# Reading the interface between a minibinder and a YdhG-like protein

The starting design is a 63-residue minibinder that lays two helices against a YdhG-like domain-containing protein from a Tissierellia bacterium. All structures and outcomes here come from computation, with no affinity measured.

Target: MKSNVDNYLEQNPRWKEIIIALRELLKPLDLAETISGGDISYTYQGRDVATIESLSRHVSLVFSKGVLLEDTDSVLEEPENGSIINRQLSFTTTEAVADRAEVIADFFDQAIELEKDGVKSVTEPDD

Starting binder: QDEIDMQIKILRKNIRQLNKMIKIVKKNKKGKNKKRIKKYKKNLQKEIKKVEKMLKKVMKLKQ

Here is the predicted structure of the unmutated complex.
Amino acid sequence: MKSNVDNYLEQNPRWKEIIIALRELLKPLDLAETISGGDISYTYQGRDVATIESLSRHVSLVFSKGVLLEDTDSVLEEPENGSIINRQLSFTTTEAVADRAEVIADFFDQAIELEKDGVKSVTEPDD
Amino acid sequence: QDEIDMQIKILRKNIRQLNKMIKIVKKNKKGKNKKRIKKYKKNLQKEIKKVEKMLKKVMKLKQ
């Protein structure tokens, strides 16, 4: 029986190896993995932490509260959708995932700590 | 001109979202790690200041 994420990878073969590499880094973390809104979603006790998004020119790892993360090396990017709360990392190679493994782990440690601190997600206004 | 108006709208929306996030952070319960909560507020205030600076610049272009 195939998982929903396995089906996602079959439908998105272009970035499959990058997505697998990211999933391997996230596997030991206390996060739930699911498909939400057509992307791979990671949640901590039901709260959104991050998503893996397949885009035409790259894979994005999007942190839902990225503005709050300590980004000493200034590597986080503002996403294309104009969100001022989200931040992302973009990948086009598996080597980039491997090279950034420690930075990714640090951001996830901070993001999980955010949720433990009780900082809840911002609901998008209609306006 | 339409592009400038759209930029103003986006920047004002960004400020509203950041203020909403500050309210969420301030709602934090007693007994949480106060140093991290203070840092979250500081990060959000710095971001608001950056967006306000950009809004001021864009509004000058409309004149």

On binder helix 1, N14 and L18 rest against target I84, M21 reaches K65, L68, I85 and V122, and K20 and I24 also meet V122. On helix 2, R36 forms salt bridges with target E113 and D117, while Y40 nestles among L68, L114 and V119 and hydrogen-bonds to D117. Binder L44 covers target V67 and L68, and binder E47 pairs with target R87.

Each trial modifies the template, meaning the best design so far.

## Helix 2 and the target's acidic residues

Trial 1 combines K13E, N33S and R36T. Set against the template, this variant is a weaker predicted binder. Binder R36 loses its salt bridges to target E113 and D117, and the short, neutral threonine only grazes D117. Binder V51 also leaves target I84. Since positions 13 and 33 make little or no contact, the lost charge pairing is the likeliest cause.

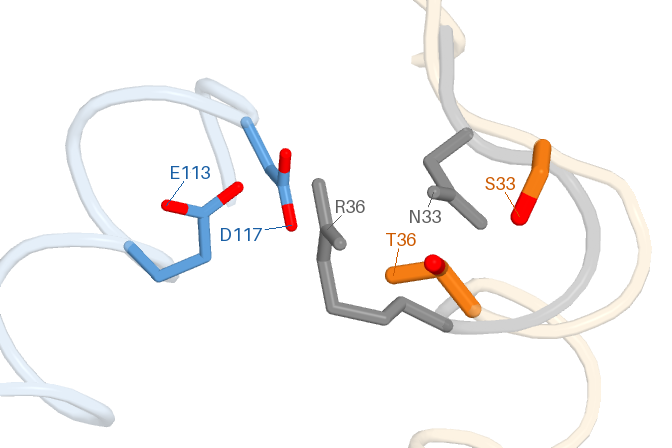
R36T and N33S, with target E113 and D117; close-ups show old side chains in gray, new ones in orange and target residues in blue. Throughout, dashed lines are the polar contacts of just the one model drawn; the text counts only contacts that most of the models share.

Trial 2 makes K42R and N43L, and the modelling says binding probably improves. Binder K42 has no steady partner, whereas arginine forms a salt bridge with target E70. N43 only skims target V67 and L68, whereas leucine settles against L68 and E70. Both charge pairing and added hydrophobic contact could help, and the two changes go forward together in the new template.

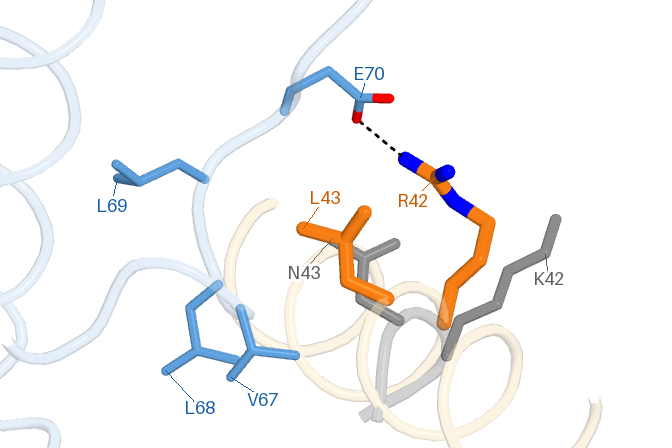
N43L and K42R, with target V67, L68, L69 and E70.

## Helix 1 and the loop

Trial 3 tests Q17R and N28T, and the predicted result is a large loss relative to the template. In the template, binder Q17 brushes target I84 and V122, and loop residue N28 lightly meets D117 through V119. The variant cannot be placed reliably on the target, so contacts offer no explanation.

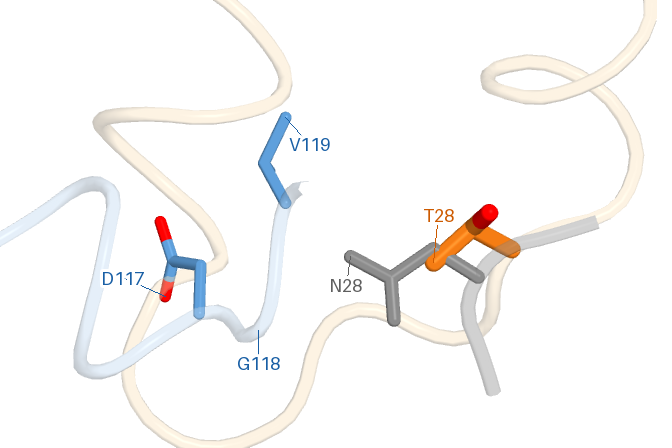
N28T laid onto the template's pose, with target D117, G118 and V119.

Trial 4 pairs L18M with K20L, and predicted affinity goes sharply down. Binder L18 ordinarily leans on target I84, and K20 on V122. Both replacements look reasonable for hydrophobic partners, yet no trustworthy pose emerges, and neither can be singled out.

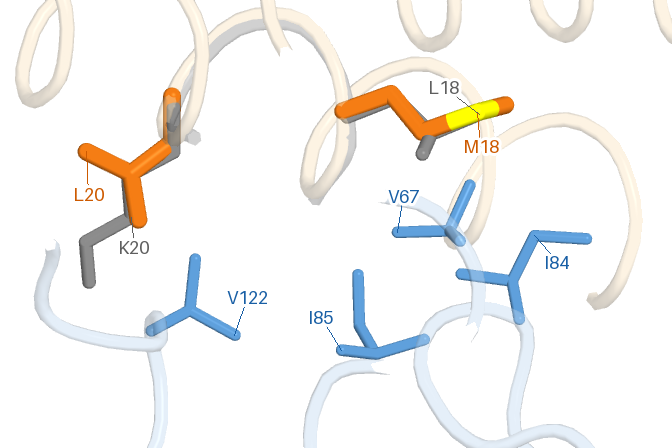
L18M and K20L laid onto the template's pose, with target V67, I84, I85 and V122.

## Around target V67, L68 and I84

Trial 5 brings R42Q, L43I and E47D, which greatly weaken predicted affinity. Glutamine removes the charge that pairs with target E70, isoleucine reshapes the contact with L68, and aspartate shortens the side chain reaching R87. Any of these might matter, but the modelled placement is too uncertain to tell.

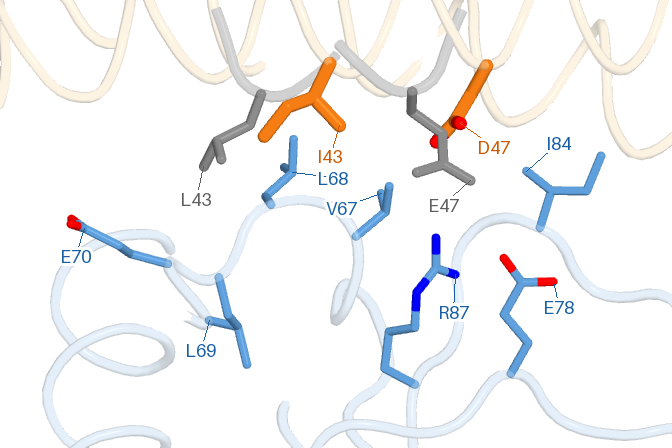
E47D and L43I, with target V67, L68, E70, E78, I84 and R87.

Trial 6 is Q17L, L18I and E47D, and against the template it computes as much weaker. Leucine at 17 only skims target V122, E124 and P125, while isoleucine at 18 retains I84. Aspartate at 47 keeps the R87 salt bridge and stays near the like-charged E78, but gives up I84. Binder I24 loses target V122, and R36 fits less closely against D117. Keeping the charge at 47 does not rescue this combination.

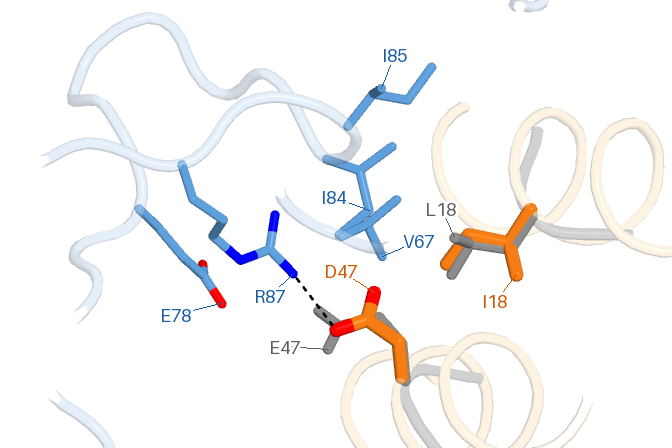
E47D and L18I, with target V67, E78, I84, I85 and R87.

Trial 7 introduces L18M, G31R and L43Y, giving a far weaker predicted binder than the template. No dependable pose is found. Tyrosine may be too bulky where binder L43 meets target L68 and E70. However, the I84 contact at 18 is altered too, and G31, though it has no steady target partner, may give the loop useful flexibility.

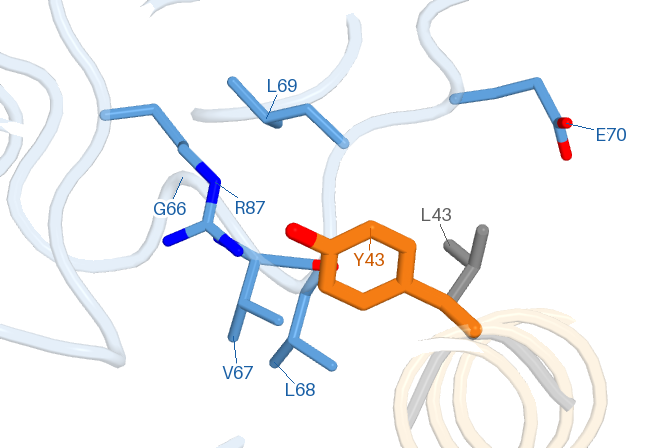
L43Y laid onto the template's pose, with target G66 through E70 and R87.

For trial 8, with L18M, Y40F and L43N, modelled binding probably deteriorates a great deal. The binder's position is again unresolved. Phenylalanine lacks the hydroxyl that binder Y40 offers target D117, and asparagine undoes the hydrophobic contact at 43. The starting design sits on the target with N43, so that reversal alone seems an unlikely explanation.

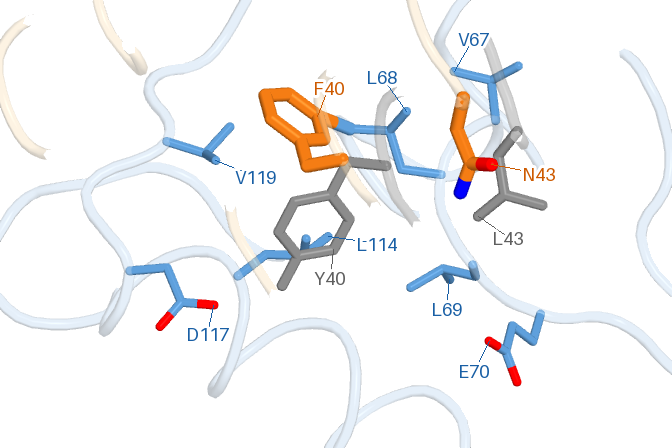
Y40F and L43N, with target V67 through E70, L114, D117 and V119.

## The patch around target D117 and V122

Trial 9 examines R36A, Y40W and L43M, and the prediction is a heavy loss. Tryptophan keeps the neighbors of binder Y40 but drops its hydrogen bond to target D117, and alanine forfeits the salt bridges at 36. Methionine touches target L68 and L69 instead of L68 and E70. Binder K39 replaces R42 as the partner of E70, M21 gains target K65, and V51 leaves I84. Hydrophobic contact apparently cannot make up for the missing polar bonds.

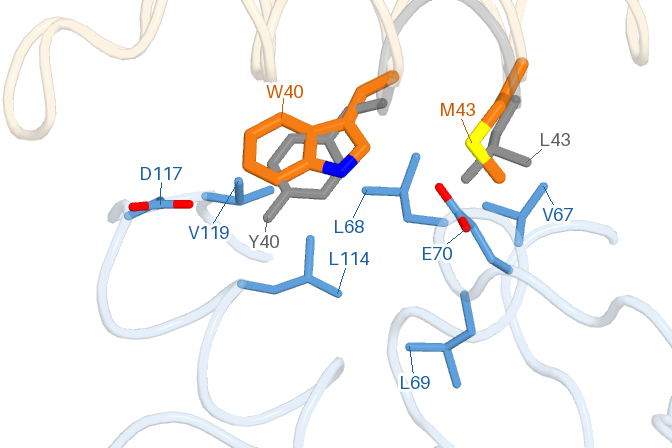
Y40W and L43M, with target V67 through E70, L114, D117 and V119.

Trial 10 carries N14D, R36K and L43F, and computed affinity falls steeply. The binder adopts a different pose. Position 14 trades simple contact with target I84 for hydrogen bonds to S83 and the backbone of I84 and I85. Lysine at 36, though still positive, lies against V119 without salt bridges to E113 or D117, and phenylalanine at 43 retains only L68. New hydrogen bonds in a shifted pose need not signal a better fit.

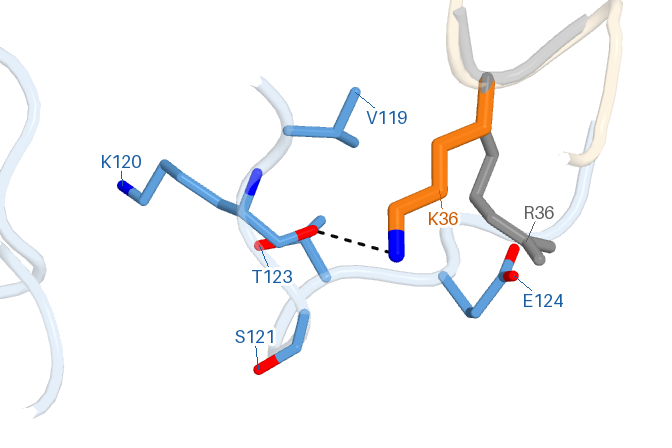
R36K, with the old binder laid onto the new pose, beside target V119, K120, S121, T123 and E124.

Trial 11 applies I24V, R36Q and R42F, which weaken predicted affinity. Valine preserves the contacts of binder I24 with target K120 and V122. Glutamine at 36 only brushes E113 and D117, and phenylalanine at 42 finds no steady partner in place of E70. That points toward the lost arginine salt bridges, without separating their contributions.

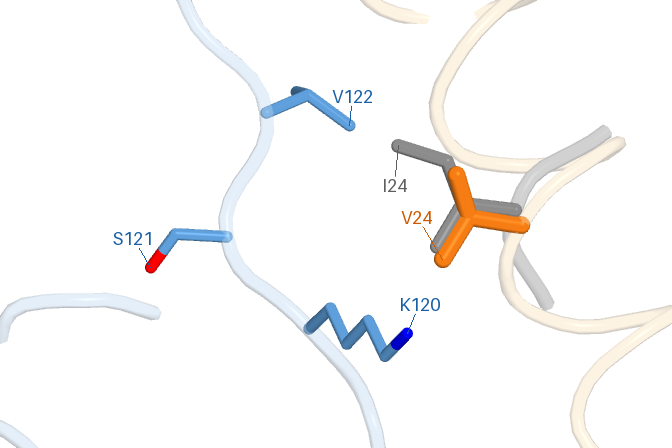
I24V, with target K120, S121 and V122.

## The hydrophobic surfaces at target L68 and I84

Trial 12 sets N14A, L43M and L44W against the template, and the prediction is much weaker. There is no credible pose to inspect. Binder L44 normally fits against target V67 and L68, where tryptophan could cause crowding. Alanine also trims the residue facing I84, and methionine alters the other leucine beside L68, so the cause stays open.

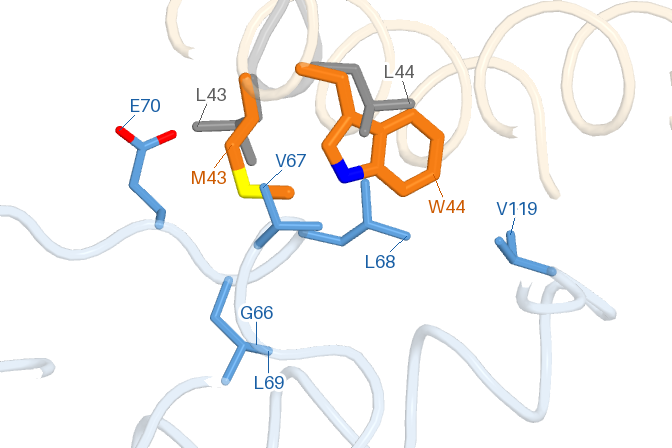
L43M and L44W laid onto the template's pose, with target G66 through E70 and V119.

Trial 13 uses N14W, L18I and R42N, and this variant is expected to bind far more weakly than the template. The first two changes reshape the surface facing target I84, and the third removes the charge paired with E70. Poor fit and lost attraction are both plausible, but without a reliable complex they remain guesses.

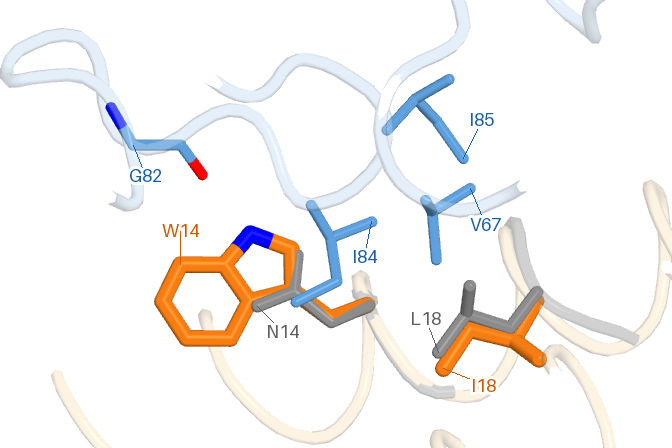
N14W and L18I laid onto the template's pose, with target V67, G82, I84 and I85.

For trial 14, with Q17I, K20E and K39R, predicted binding probably improves. Where binder Q17 only grazes the target, isoleucine nestles against I84, I85, V122 and E124. Position 20 keeps V122 despite its reversed charge. K39 only skims target E70 and Q110, whereas arginine lies along E70 and forms a salt bridge with E113. Binder K13 gains target P125, though I24 loses V122 and V51 loses I84.

Isoleucine's branched shape may suit this patch, since leucine makes only glancing contact in trial 6, but the accompanying changes differ. All three changes enter the new template.

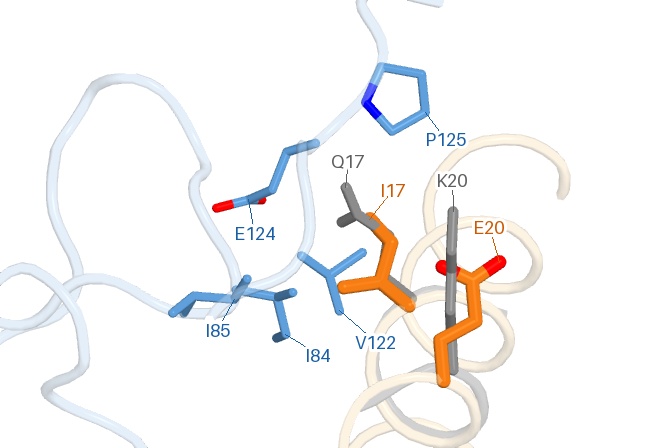
Q17I and K20E, with target I84, I85, V122, E124 and P125.

## The edges at target K120 and R87

Trial 15 looks at R12K, I24M and M59E, and the predicted result is rough parity with the template, which stays in place. Binder positions 12 and 59 have no steady target contact before or after. Methionine at 24 exchanges firm contact with target K120 for light touches along K120 through V122, while binder N28 gains G118. This edge seems fairly tolerant.

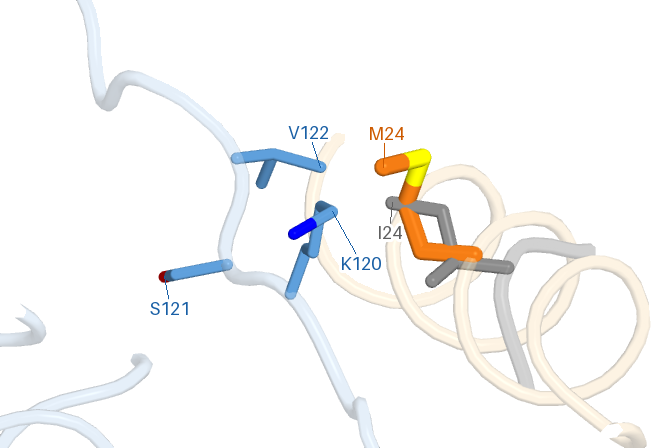
I24M, with target K120, S121 and V122.

Trial 16 joins I24M with E47A, and predicted affinity goes down. Methionine here rests against target V119 and K120. Alanine at 47 loses the R87 salt bridge and the I84 contact, and only grazes V67. Binder K13 also leaves target P125, and I17 leaves I84. Because I24M appears tolerated in trial 15, E47A is the likelier cause: glutamate seems worth keeping despite the nearby negative charge of target E78.

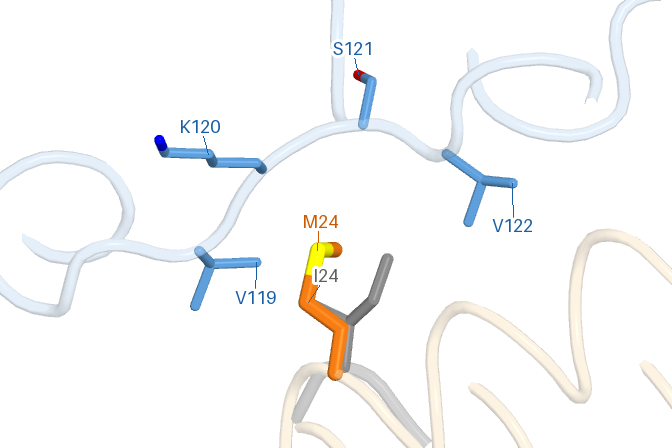
I24M, with target V119, K120, S121 and V122.

## The interface as a whole

The best design comes from trial 14 and carries Q17I, K20E, K39R, K42R and N43L. It has a confidently modelled interface and is predicted to bind far better than the start.

Final binder: QDEIDMQIKILRKNIRILNEMIKIVKKNKKGKNKKRIKRYKRLLQKEIKKVEKMLKKVMKLKQ

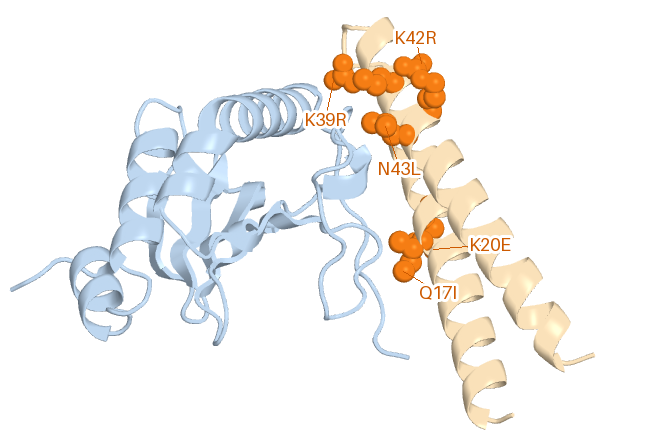
The whole final complex, with the target in pale blue, the binder in pale orange and side chains that differ from the start as orange spheres.

The predictions favor closely fitted hydrophobic side chains in the middle: binder I17, L18 and M21 around target I84, I85 and V122, and L43 and L44 around V67 and L68. Tyrosine suits position 40, offering both a ring for target L68, L114 and V119 and a hydroxyl for D117.

Around that core, they favor long, charged side chains. In the final model, binder R36 pairs with target D117, R39 with E113, E47 with R87 and K50 with E78. R42 arrives with a gain, but its bridge to E70 is absent from the final interface, so its role is less certain.

The predictions argue against replacing R36, shortening E47, removing the Y40 hydroxyl, swapping L18 or L43 even for similar residues, or putting tryptophan at 14 or 44. Because the changes come in groups, these cautions are inferences from combinations. Binder positions 12, 24 and 59 appear to offer more freedom.